The target was a transglycosylase.

Target sequence: MKVTCDRCHKEFDNILKEKEKQIDGQCIIRTYLECPHCGEQYDVCYDSQSTLVLKKQIRRHTAMLGIIRDEHQYRRKLKDIEKKQKRLEREMKILQTKYCKYFEEKED

Starting minibinder sequence: QRRRRRRIRIELSPREARRLLRLLGVNESEVEGEEIQEAIRRRARGRSRNSILWLAFEVAQNQ

Backbone model:
Amino acid sequence: MKVTCDRCHKEFDNILKEKEKQIDGQCIIRTYLECPHCGEQYDVCYDSQSTLVLKKQIRRHTAMLGIIRDEHQYRRKLKDIEKKQKRLEREMKILQTKYCKYFEEKED
Amino acid sequence: QRRRRRRIRIELSPREARRLLRLLGVNESEVEGEEIQEAIRRRARGRSRNSILWLAFEVAQNQ
Repeated sequence: MKVTCDRCHKEFDNILKEKEKQIDGQCIIRTYLECPHCGEQYDVCYDSQSTLVLKKQIRRHTAMLGIIRDEHQYRRKLKDIEKKQKRLEREMKILQTKYCKYFEEKED
Repeated sequence: QRRRRRRIRIELSPREARRLLRLLGVNESEVEGEEIQEAIRRRARGRSRNSILWLAFEVAQNQ
């Protein structure tokens, strides 16, 4: 996968960076990209233990799709996975809203 | 302040795009190569950009 910086418009490799902080008694993880050409950072997601568990569940259930042969069961499993993905989306958004400010650094 | 809302653009390889379709609940073997991008767009409707972005990184890292 190739990514294009929105500030300098150069392509760069998709190497994710992580920074971890203890906040409110829990470990919060910021996952982001940094353009190697101009230094602009782009948030990808924020995680807590709860979202990491949910991501693991989604990976496990998605892998199970490869062994389901019945179309009705397959579609029902897809709906269940989509429901988990939407829950994950909501939880990660809450974490970003609450905690993104804790990862901001003074740049001037 | 608005610079913090900048958005990267991503480009998936054909293999990565098929894996993304699978994560979005599509049987990618039933989708022709030229239809993959449109199929992703259809399944991405109603989802946040960050949700799609996370899935895209999942497929890029799981070779």

Every structure and effect on binding that follows was computed, so take each as a plausible estimate and not as a measurement.

## Mutant 1: positions 10 and 60

With p.Ile10Val and p.Ala60Glu on the binder, predicted binding fell far below that of the starting design, our current lead. Binder Ile10, in the strand, and Ala60, in the third helix, had both rested against target Met1. The mutant could not be placed reliably on the target. Trimming one hydrophobic neighbour of that methionine and charging another may have spoiled its surroundings, though either mutation could have been responsible.

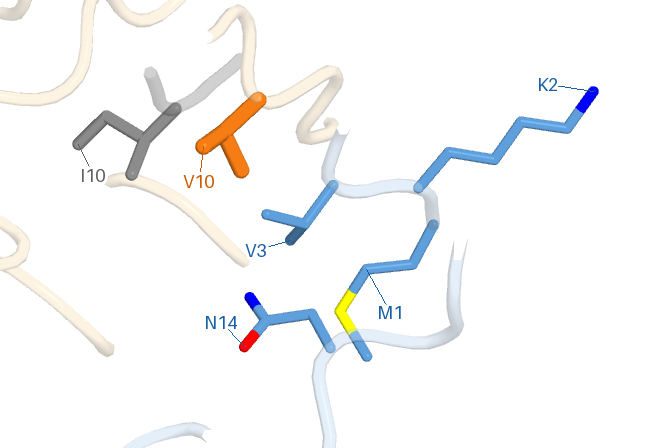
Binder p.Ile10Val near target Met1, Lys2, Val3 and Asn14, with the old side chain gray, the new one orange and target residues blue. Here and below, any dashes link polar atoms that lie close in one sampled model; the text goes by what most predictions agree on, which may be fewer bonds.

## Mutant 2: positions 7 and 57

The pair p.Arg7Ile and p.Phe57Leu seemed to hurt modelled binding. In the binder's third helix, Phe57 had covered target Met1, Asn14, Leu16, Leu33 and Val44, and leucine no longer reached Asn14 or Leu33. In the opening loop, Ile7 gained a backbone hydrogen bond to target Asp6. Thinner packing may have outweighed that gain, but the two mutations were not separated.

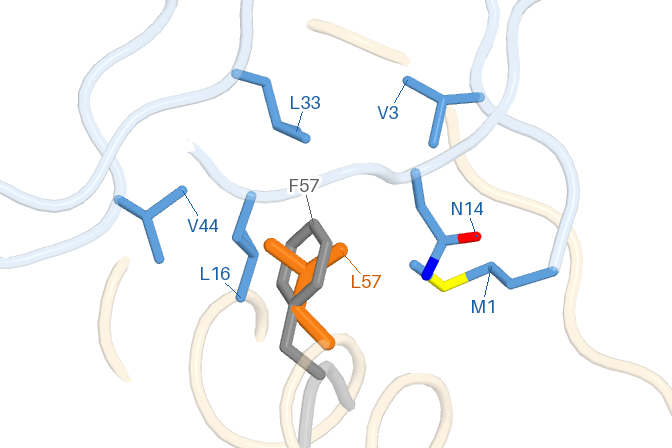
Binder p.Phe57Leu among target Met1, Val3, Asn14, Leu16, Leu33 and Val44.

## Mutant 3: positions 56 and 57

Bearing p.Ala56Arg and p.Phe57Arg, the binder was predicted to bind far less strongly. Its Ala56 had only grazed target Met1, while Phe57 had filled the largely hydrophobic patch around it. No dependable complex emerged, presumably because two long, charged side chains were costly to bury there.

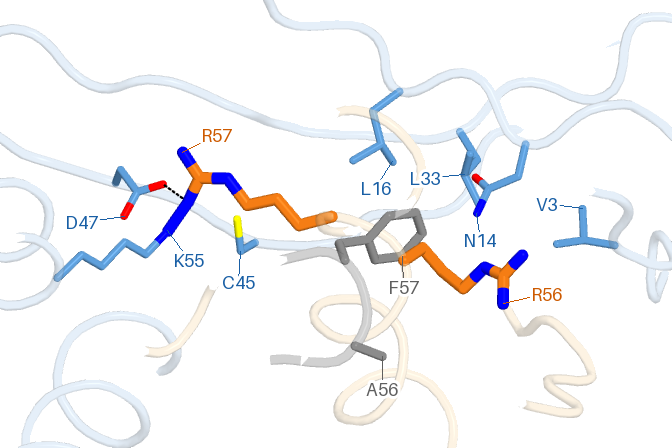
Binder p.Phe57Arg and p.Ala56Arg, with target residues including Leu16, Leu33, Asp47 and Lys55.

## Mutant 4: positions 53 and 58

Here p.Leu53Ser and p.Glu58Phe lowered predicted binding sharply. From the third helix, binder Leu53 had leaned on target Val44, and Glu58 had formed a salt bridge with target Arg59. The mutant's placement was uncertain, but serine offers little hydrophobic surface and phenylalanine has no charge, so both interactions were probably compromised.

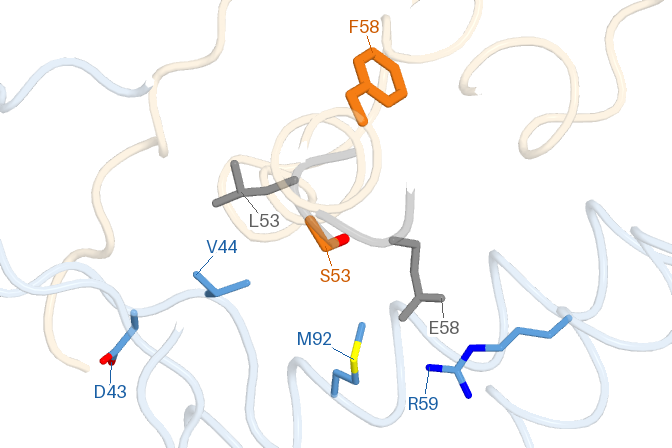
Binder p.Leu53Ser and p.Glu58Phe, overlaid on the earlier pose, near target Asp43, Val44, Arg59 and Met92.

## Mutant 5: positions 3 and 4

With p.Arg3Lys and p.Arg4Ala on the binder, computed binding was about flat, and the current lead stayed. Binder Arg3 had sat near the like charge of target Arg7, and Arg4 had no lasting partner. Neither replacement held a contact, suggesting that this end of the loop contributed little.

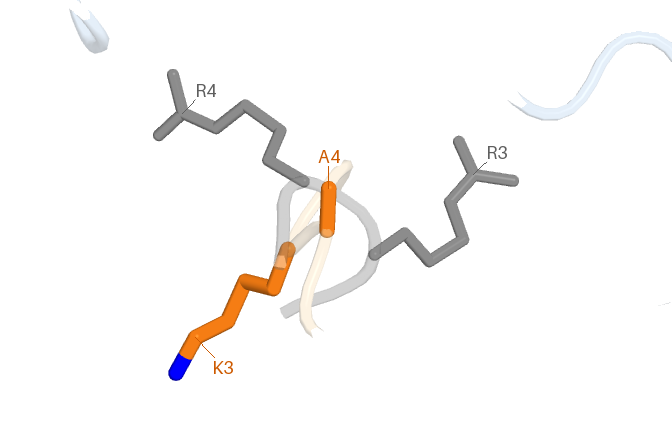
Binder p.Arg3Lys and p.Arg4Ala, with the old binder overlaid on the new pose and no target residue near enough to draw.

## Mutant 6: positions 22 and 56

The pair p.Arg22Glu and p.Ala56Arg seemed to hurt predicted binding badly. Binder Arg22, in the first helix, had brushed target Leu65, and Ala56 had brushed target Met1. Like the earlier mutant with arginine at 56, this one gave no trustworthy complex. That hinted at limited room there, although the charge reversal at 22 could also have mattered.

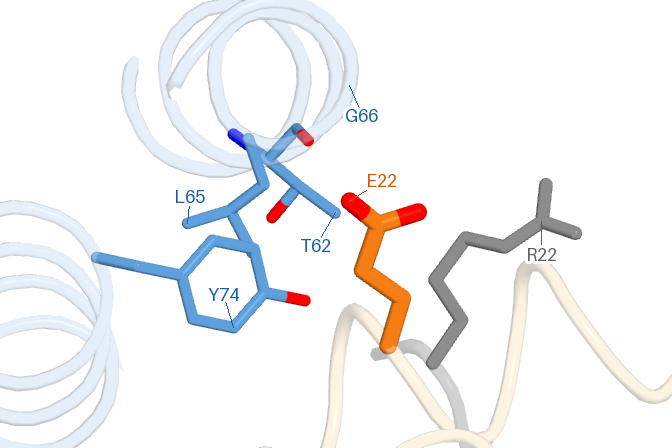
Binder p.Arg22Glu, overlaid on the earlier pose, near target Thr62, Leu65, Gly66 and Tyr74.

## Mutant 7: positions 7 and 47

Bearing p.Arg7Met and p.Arg47Lys, the binder was expected to bind less strongly. Its loop residue Arg47 had hydrogen-bonded to target Gln85, whereas lysine only skimmed Gln85 and Glu89. Binder Met7 gained a backbone hydrogen bond to target Asp6, but neighbouring Arg6 left target Tyr42. Positive charge alone may not have been what position 47 needed.

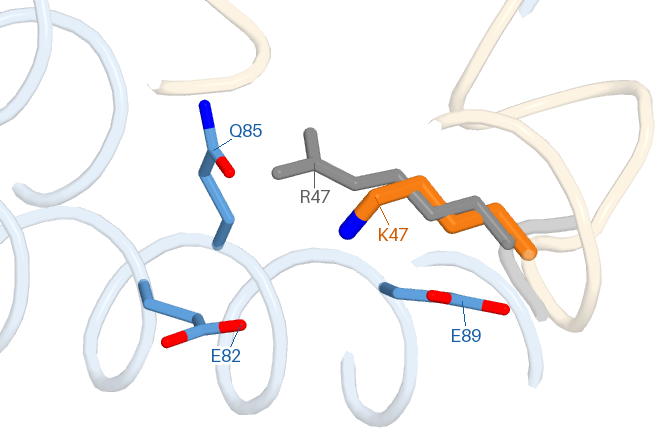
Binder p.Arg47Lys beside target Glu82, Gln85 and Glu89.

## Mutant 8: positions 16 and 61

Here p.Glu16Ala and p.Gln61Glu lowered modelled binding. Binder Glu16, in the first helix, had lain against target Met1 and hydrogen-bonded to its backbone, and alanine did neither. Position 61 made only glancing contact with target Leu16 before and after, so the lost hold on Met1 was the likelier cause.

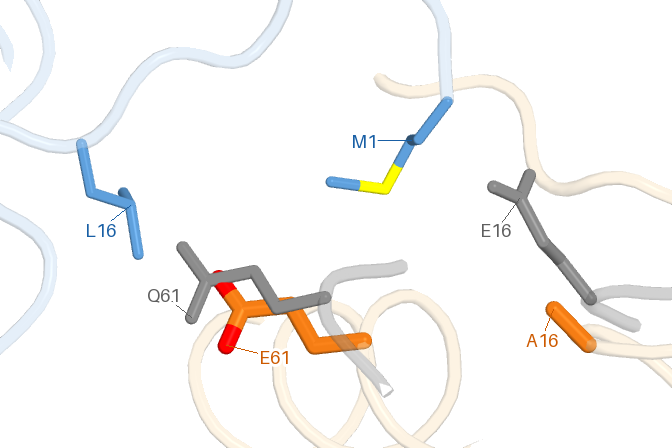
Binder p.Glu16Ala and p.Gln61Glu with target Met1 and Leu16.

## Mutant 9: positions 7 and 61

With p.Arg7Lys and p.Gln61Arg on the binder, predicted binding was roughly level with the current lead, and neither was kept. Binder Lys7 made a backbone hydrogen bond to target Asp6, while Arg61, in the third helix, approached the like charge of target Arg59. These effects may have cancelled, or both may have been small.

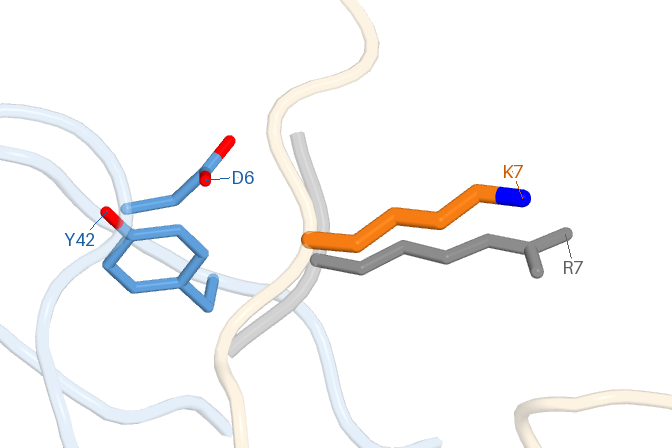
Binder p.Arg7Lys beside target Asp6 and Tyr42.

## Mutant 10: positions 9 and 55

The pair p.Arg9Leu and p.Leu55Phe seemed to hurt computed binding. In the strand, binder Leu9 kept the backbone pairing with target Thr4 and added packing, while Phe55 settled against target Gln85. However, binder Ser48 lost its hydrogen bonds and packing with target Glu89, which formed a salt bridge with binder Arg47 instead. The new contacts apparently did not repay that rearrangement.

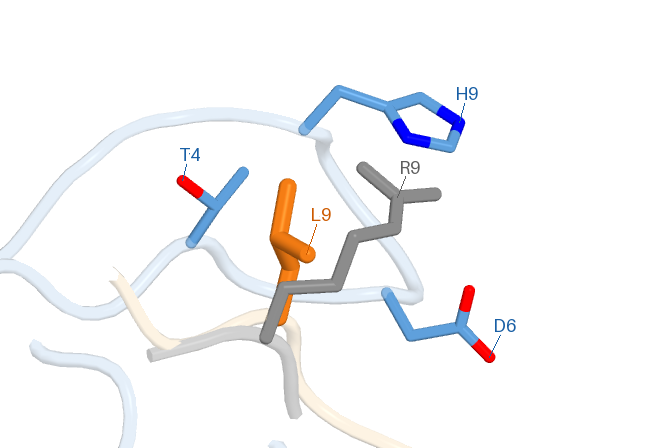
Binder p.Arg9Leu near target Thr4, Asp6 and His9.

## Mutant 11: positions 6 and 54

Bearing p.Arg6Asp and p.Trp54Tyr, the binder was predicted to bind less strongly. Its Arg6 had lain across target Asp6, Arg7, Glu40 and Tyr42, and aspartate, short and perhaps repelled by the acids, held none of them. In the third helix, tyrosine kept tryptophan's contacts with target Lys55 and Leu88 but exchanged Ile58 for Met92. Either change could have explained the decline.

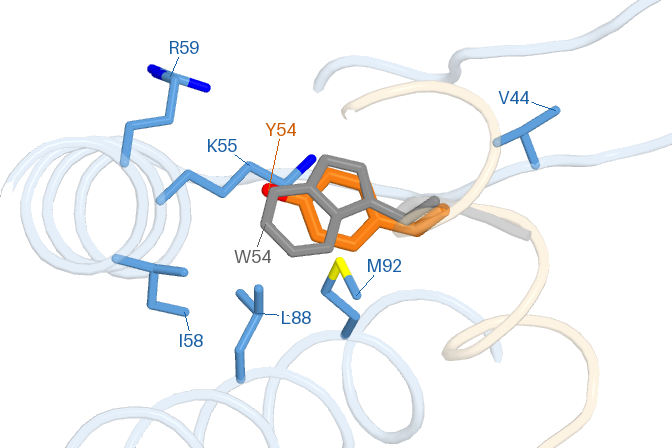
Binder p.Trp54Tyr among target residues including Lys55, Ile58, Leu88 and Met92.

## Mutant 12: positions 6 and 11

Here p.Arg6Asn and p.Glu11Phe lowered predicted binding. Binder Asn6 traded arginine's broad packing for a hydrogen bond to the backbone of target Asp43. In the strand, Phe11 preserved the backbone pairing with target Lys2 and added nothing. Suspicion again fell on the loss of Arg6, though it was never tested alone.

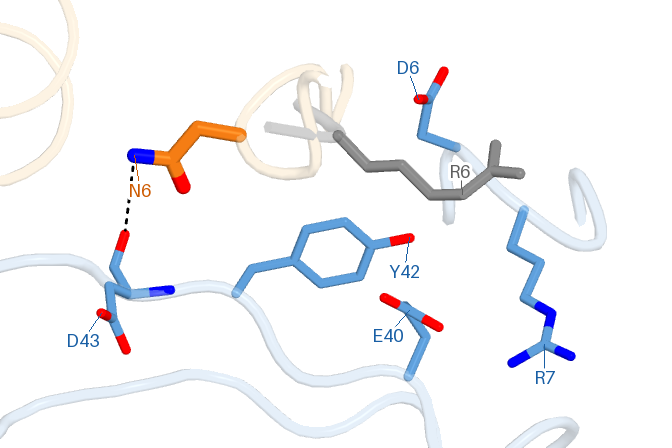
Binder p.Arg6Asn near target Asp6, Arg7, Glu40, Tyr42 and Asp43.

## Mutant 13: positions 8 and 47

With p.Ile8Pro and p.Arg47Tyr on the binder, predicted binding went up, and this mutant became the current lead. Binder Tyr47 replaced a hydrogen bond to target Gln85 with packing along Gln85, Lys86 and Glu89, as an aromatic ring can do against the carbon stems of polar side chains. Pro8 stayed on target Tyr42, lost Val3 in this model and may have stiffened the loop.

Elsewhere, binder Arg22 engaged target Leu65, and binder Asn27 reached target Tyr74 and Leu78, while some packing on target Glu89 and Val44 disappeared. Neither mutation could be credited alone.

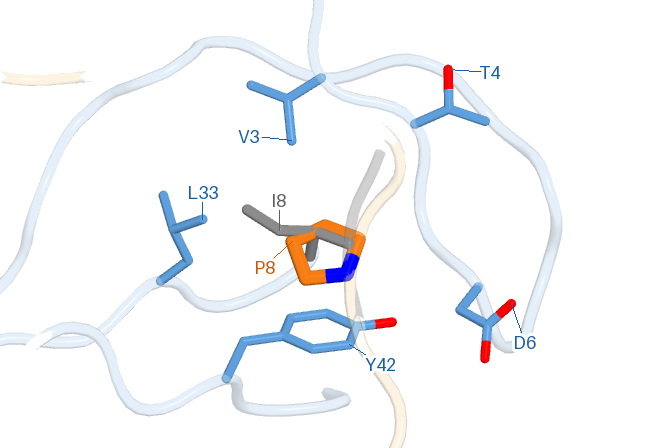
Binder p.Ile8Pro near target Val3, Thr4, Asp6, Leu33 and Tyr42.

## Mutant 14: positions 5 and 48

The pair p.Arg5Leu and p.Ser48Arg seemed to hurt modelled binding severely. Binder Arg5 had scarcely met target Asp43 and Gln96, but the loop residue Ser48 had hydrogen-bonded to target Glu89 through both backbone and side chain. The mutant had no convincing placement. Despite its complementary charge, arginine may have been too long for that close arrangement.

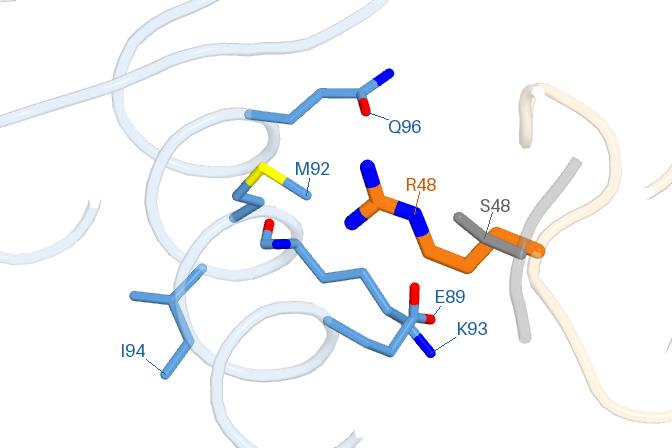
Binder p.Ser48Arg, overlaid on the earlier pose, near target residues including Glu89, Met92 and Lys93.

## Mutant 15: positions 7 and 51

Bearing p.Arg7Leu and p.Ser51Phe, the binder was predicted to bind more strongly, and both mutations joined the current lead. In the third helix, Ser51 had hydrogen-bonded to target Glu89, whereas phenylalanine spread across target Gln85, Leu88, Glu89 and Met92. Binder Asn50 gained a hydrogen bond to the backbone of target Asp43, and Ser48 lost its side-chain bond to target Glu89.

Leu7 remained peripheral, so covering hydrophobic surface on the target helix was the more plausible explanation, although no mutant isolated it.

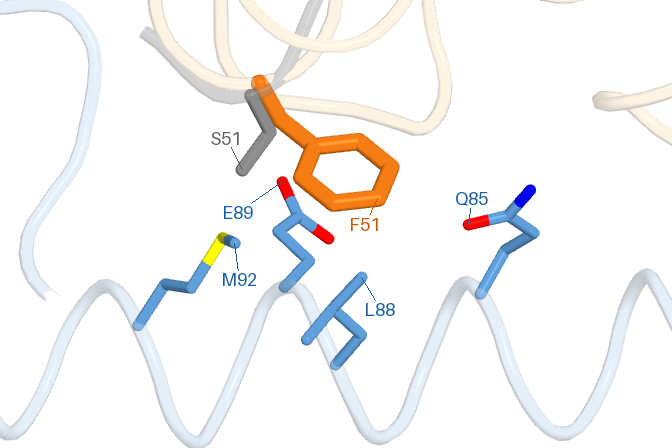
Binder p.Ser51Phe with target Gln85, Leu88, Glu89 and Met92.

## Mutant 16: positions 57 and 58

Here p.Phe57Leu and p.Glu58Asp kept computed binding about steady, and the current lead stayed. Binder Asp58 preserved the salt bridge with target Arg59. Leu57 lost target Asn14 but gained Val44 and held Met1, Leu16 and, unlike in mutant 2, Leu33. Leucine apparently could serve this patch in some settings.

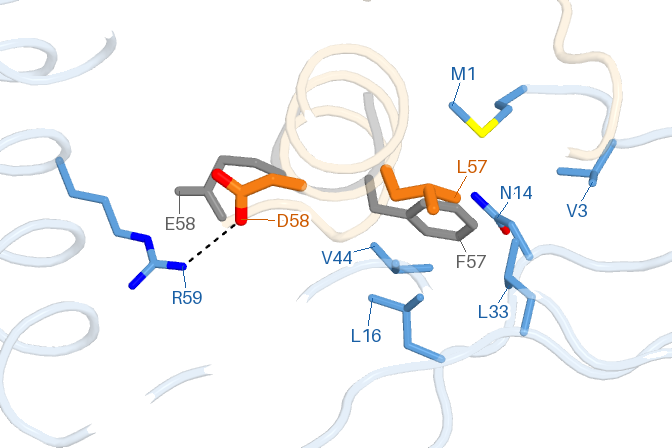
Binder p.Phe57Leu and p.Glu58Asp with target residues including Met1, Leu16, Leu33, Val44 and Arg59.

## Mutant 17: positions 7 and 60

With p.Leu7Lys and p.Ala60Leu on the binder, predicted binding dropped far below the current lead. Lys7 stayed at the margin, and Leu60 touched target Asn14 as well as Met1. Meanwhile binder Arg22 left target Leu65, and Asn50 lost its bond to target Asp43. Extra bulk at 60 may have shifted the binder, but the contacts did not explain so large a fall.

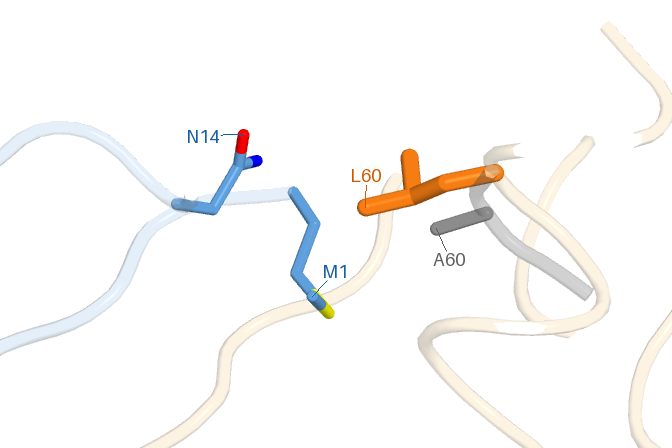
Binder p.Ala60Leu beside target Met1 and Asn14.

## Mutant 18: positions 16 and 47

The pair p.Glu16Gln and p.Tyr47Arg seemed to hurt predicted binding greatly. Binder Gln16 lost the hydrogen bond to the backbone of target Met1. Arg47 formed a salt bridge with target Glu89 but gave up Gln85 and Lys86, and binder Arg22 and Leu23 lost their contacts with target Leu65, Thr62 and Gln85. A new salt bridge apparently could not offset loosening at two separate sites.

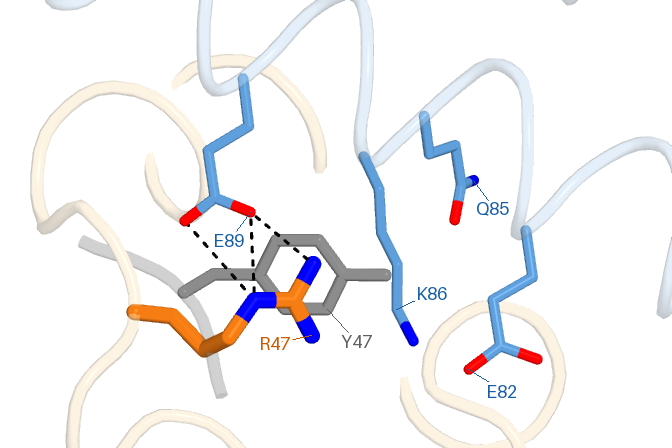
Binder p.Tyr47Arg beside target Glu82, Gln85, Lys86 and Glu89.

## Mutant 19: positions 7 and 58

Bearing p.Leu7Lys and p.Glu58Arg, the binder was expected to bind far less strongly. Its Arg58 hydrogen-bonded to target Thr62, but the salt bridge with target Arg59 was gone. Lys7 hardly engaged the target and had been tolerated in mutant 9, so the charge reversal looked more responsible. Still, losing Leu7, as mutant 17 also did, may have contributed.

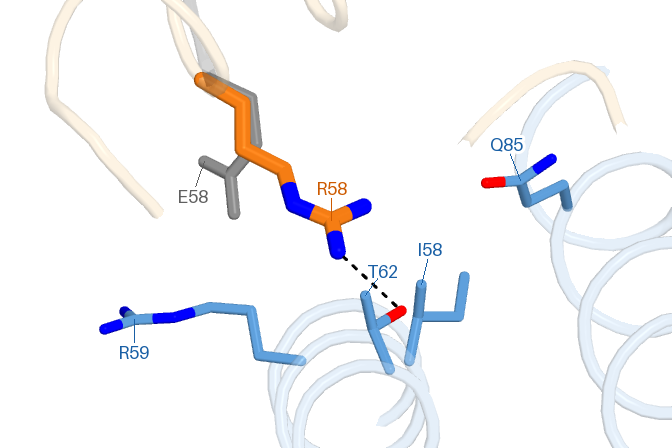
Binder p.Glu58Arg near target Ile58, Arg59, Thr62 and Gln85.

## The design and its lessons

The best design overall was mutant 15, carrying p.Arg7Leu, p.Ile8Pro, p.Arg47Tyr and p.Ser51Phe. Its predicted binding was far better than the starting design's, and its interface was modelled with confidence.

Final sequence: QRRRRRLPRIELSPREARRLLRLLGVNESEVEGEEIQEAIRRRARGYSRNFILWLAFEVAQNQ

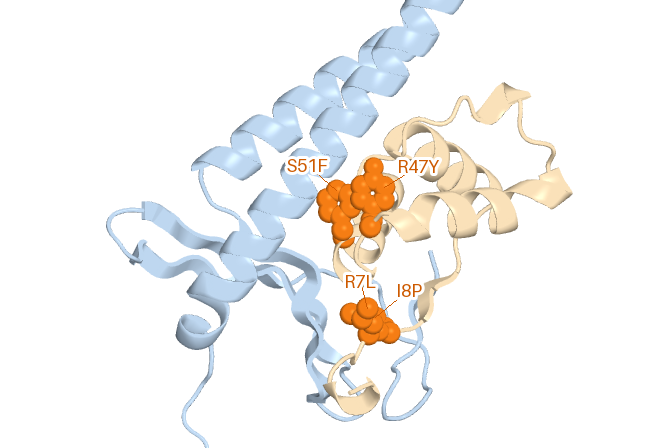
The whole final complex, with the target pale blue, the binder pale orange and side chains that differ from the start as orange spheres.

So what did this target want? The mutations came in pairs, which made each preference an inference. Against the target helix running through Gln85 to Met92, the predictions favored aromatic rings at binder positions 47 and 51, with a small serine at 48 whose backbone bonded to target Glu89. Around target Met1, they favored glutamate at binder position 16, alanines at 56 and 60, and phenylalanine, or sometimes leucine, at 57.

They also favored an acid at binder position 58 for target Arg59, hydrophobic bulk at 10, 53 and 54, and retaining Arg6. Binder positions 9 and 11 paired with target Thr4 and Lys2 through the backbone, and mutants with hydrophobic side chains there brought no predicted gain. The changes to avoid, by these predictions, were added charge or crowding in the Met1 patch, a long side chain at 48, and loss of the acid at 16 or 58.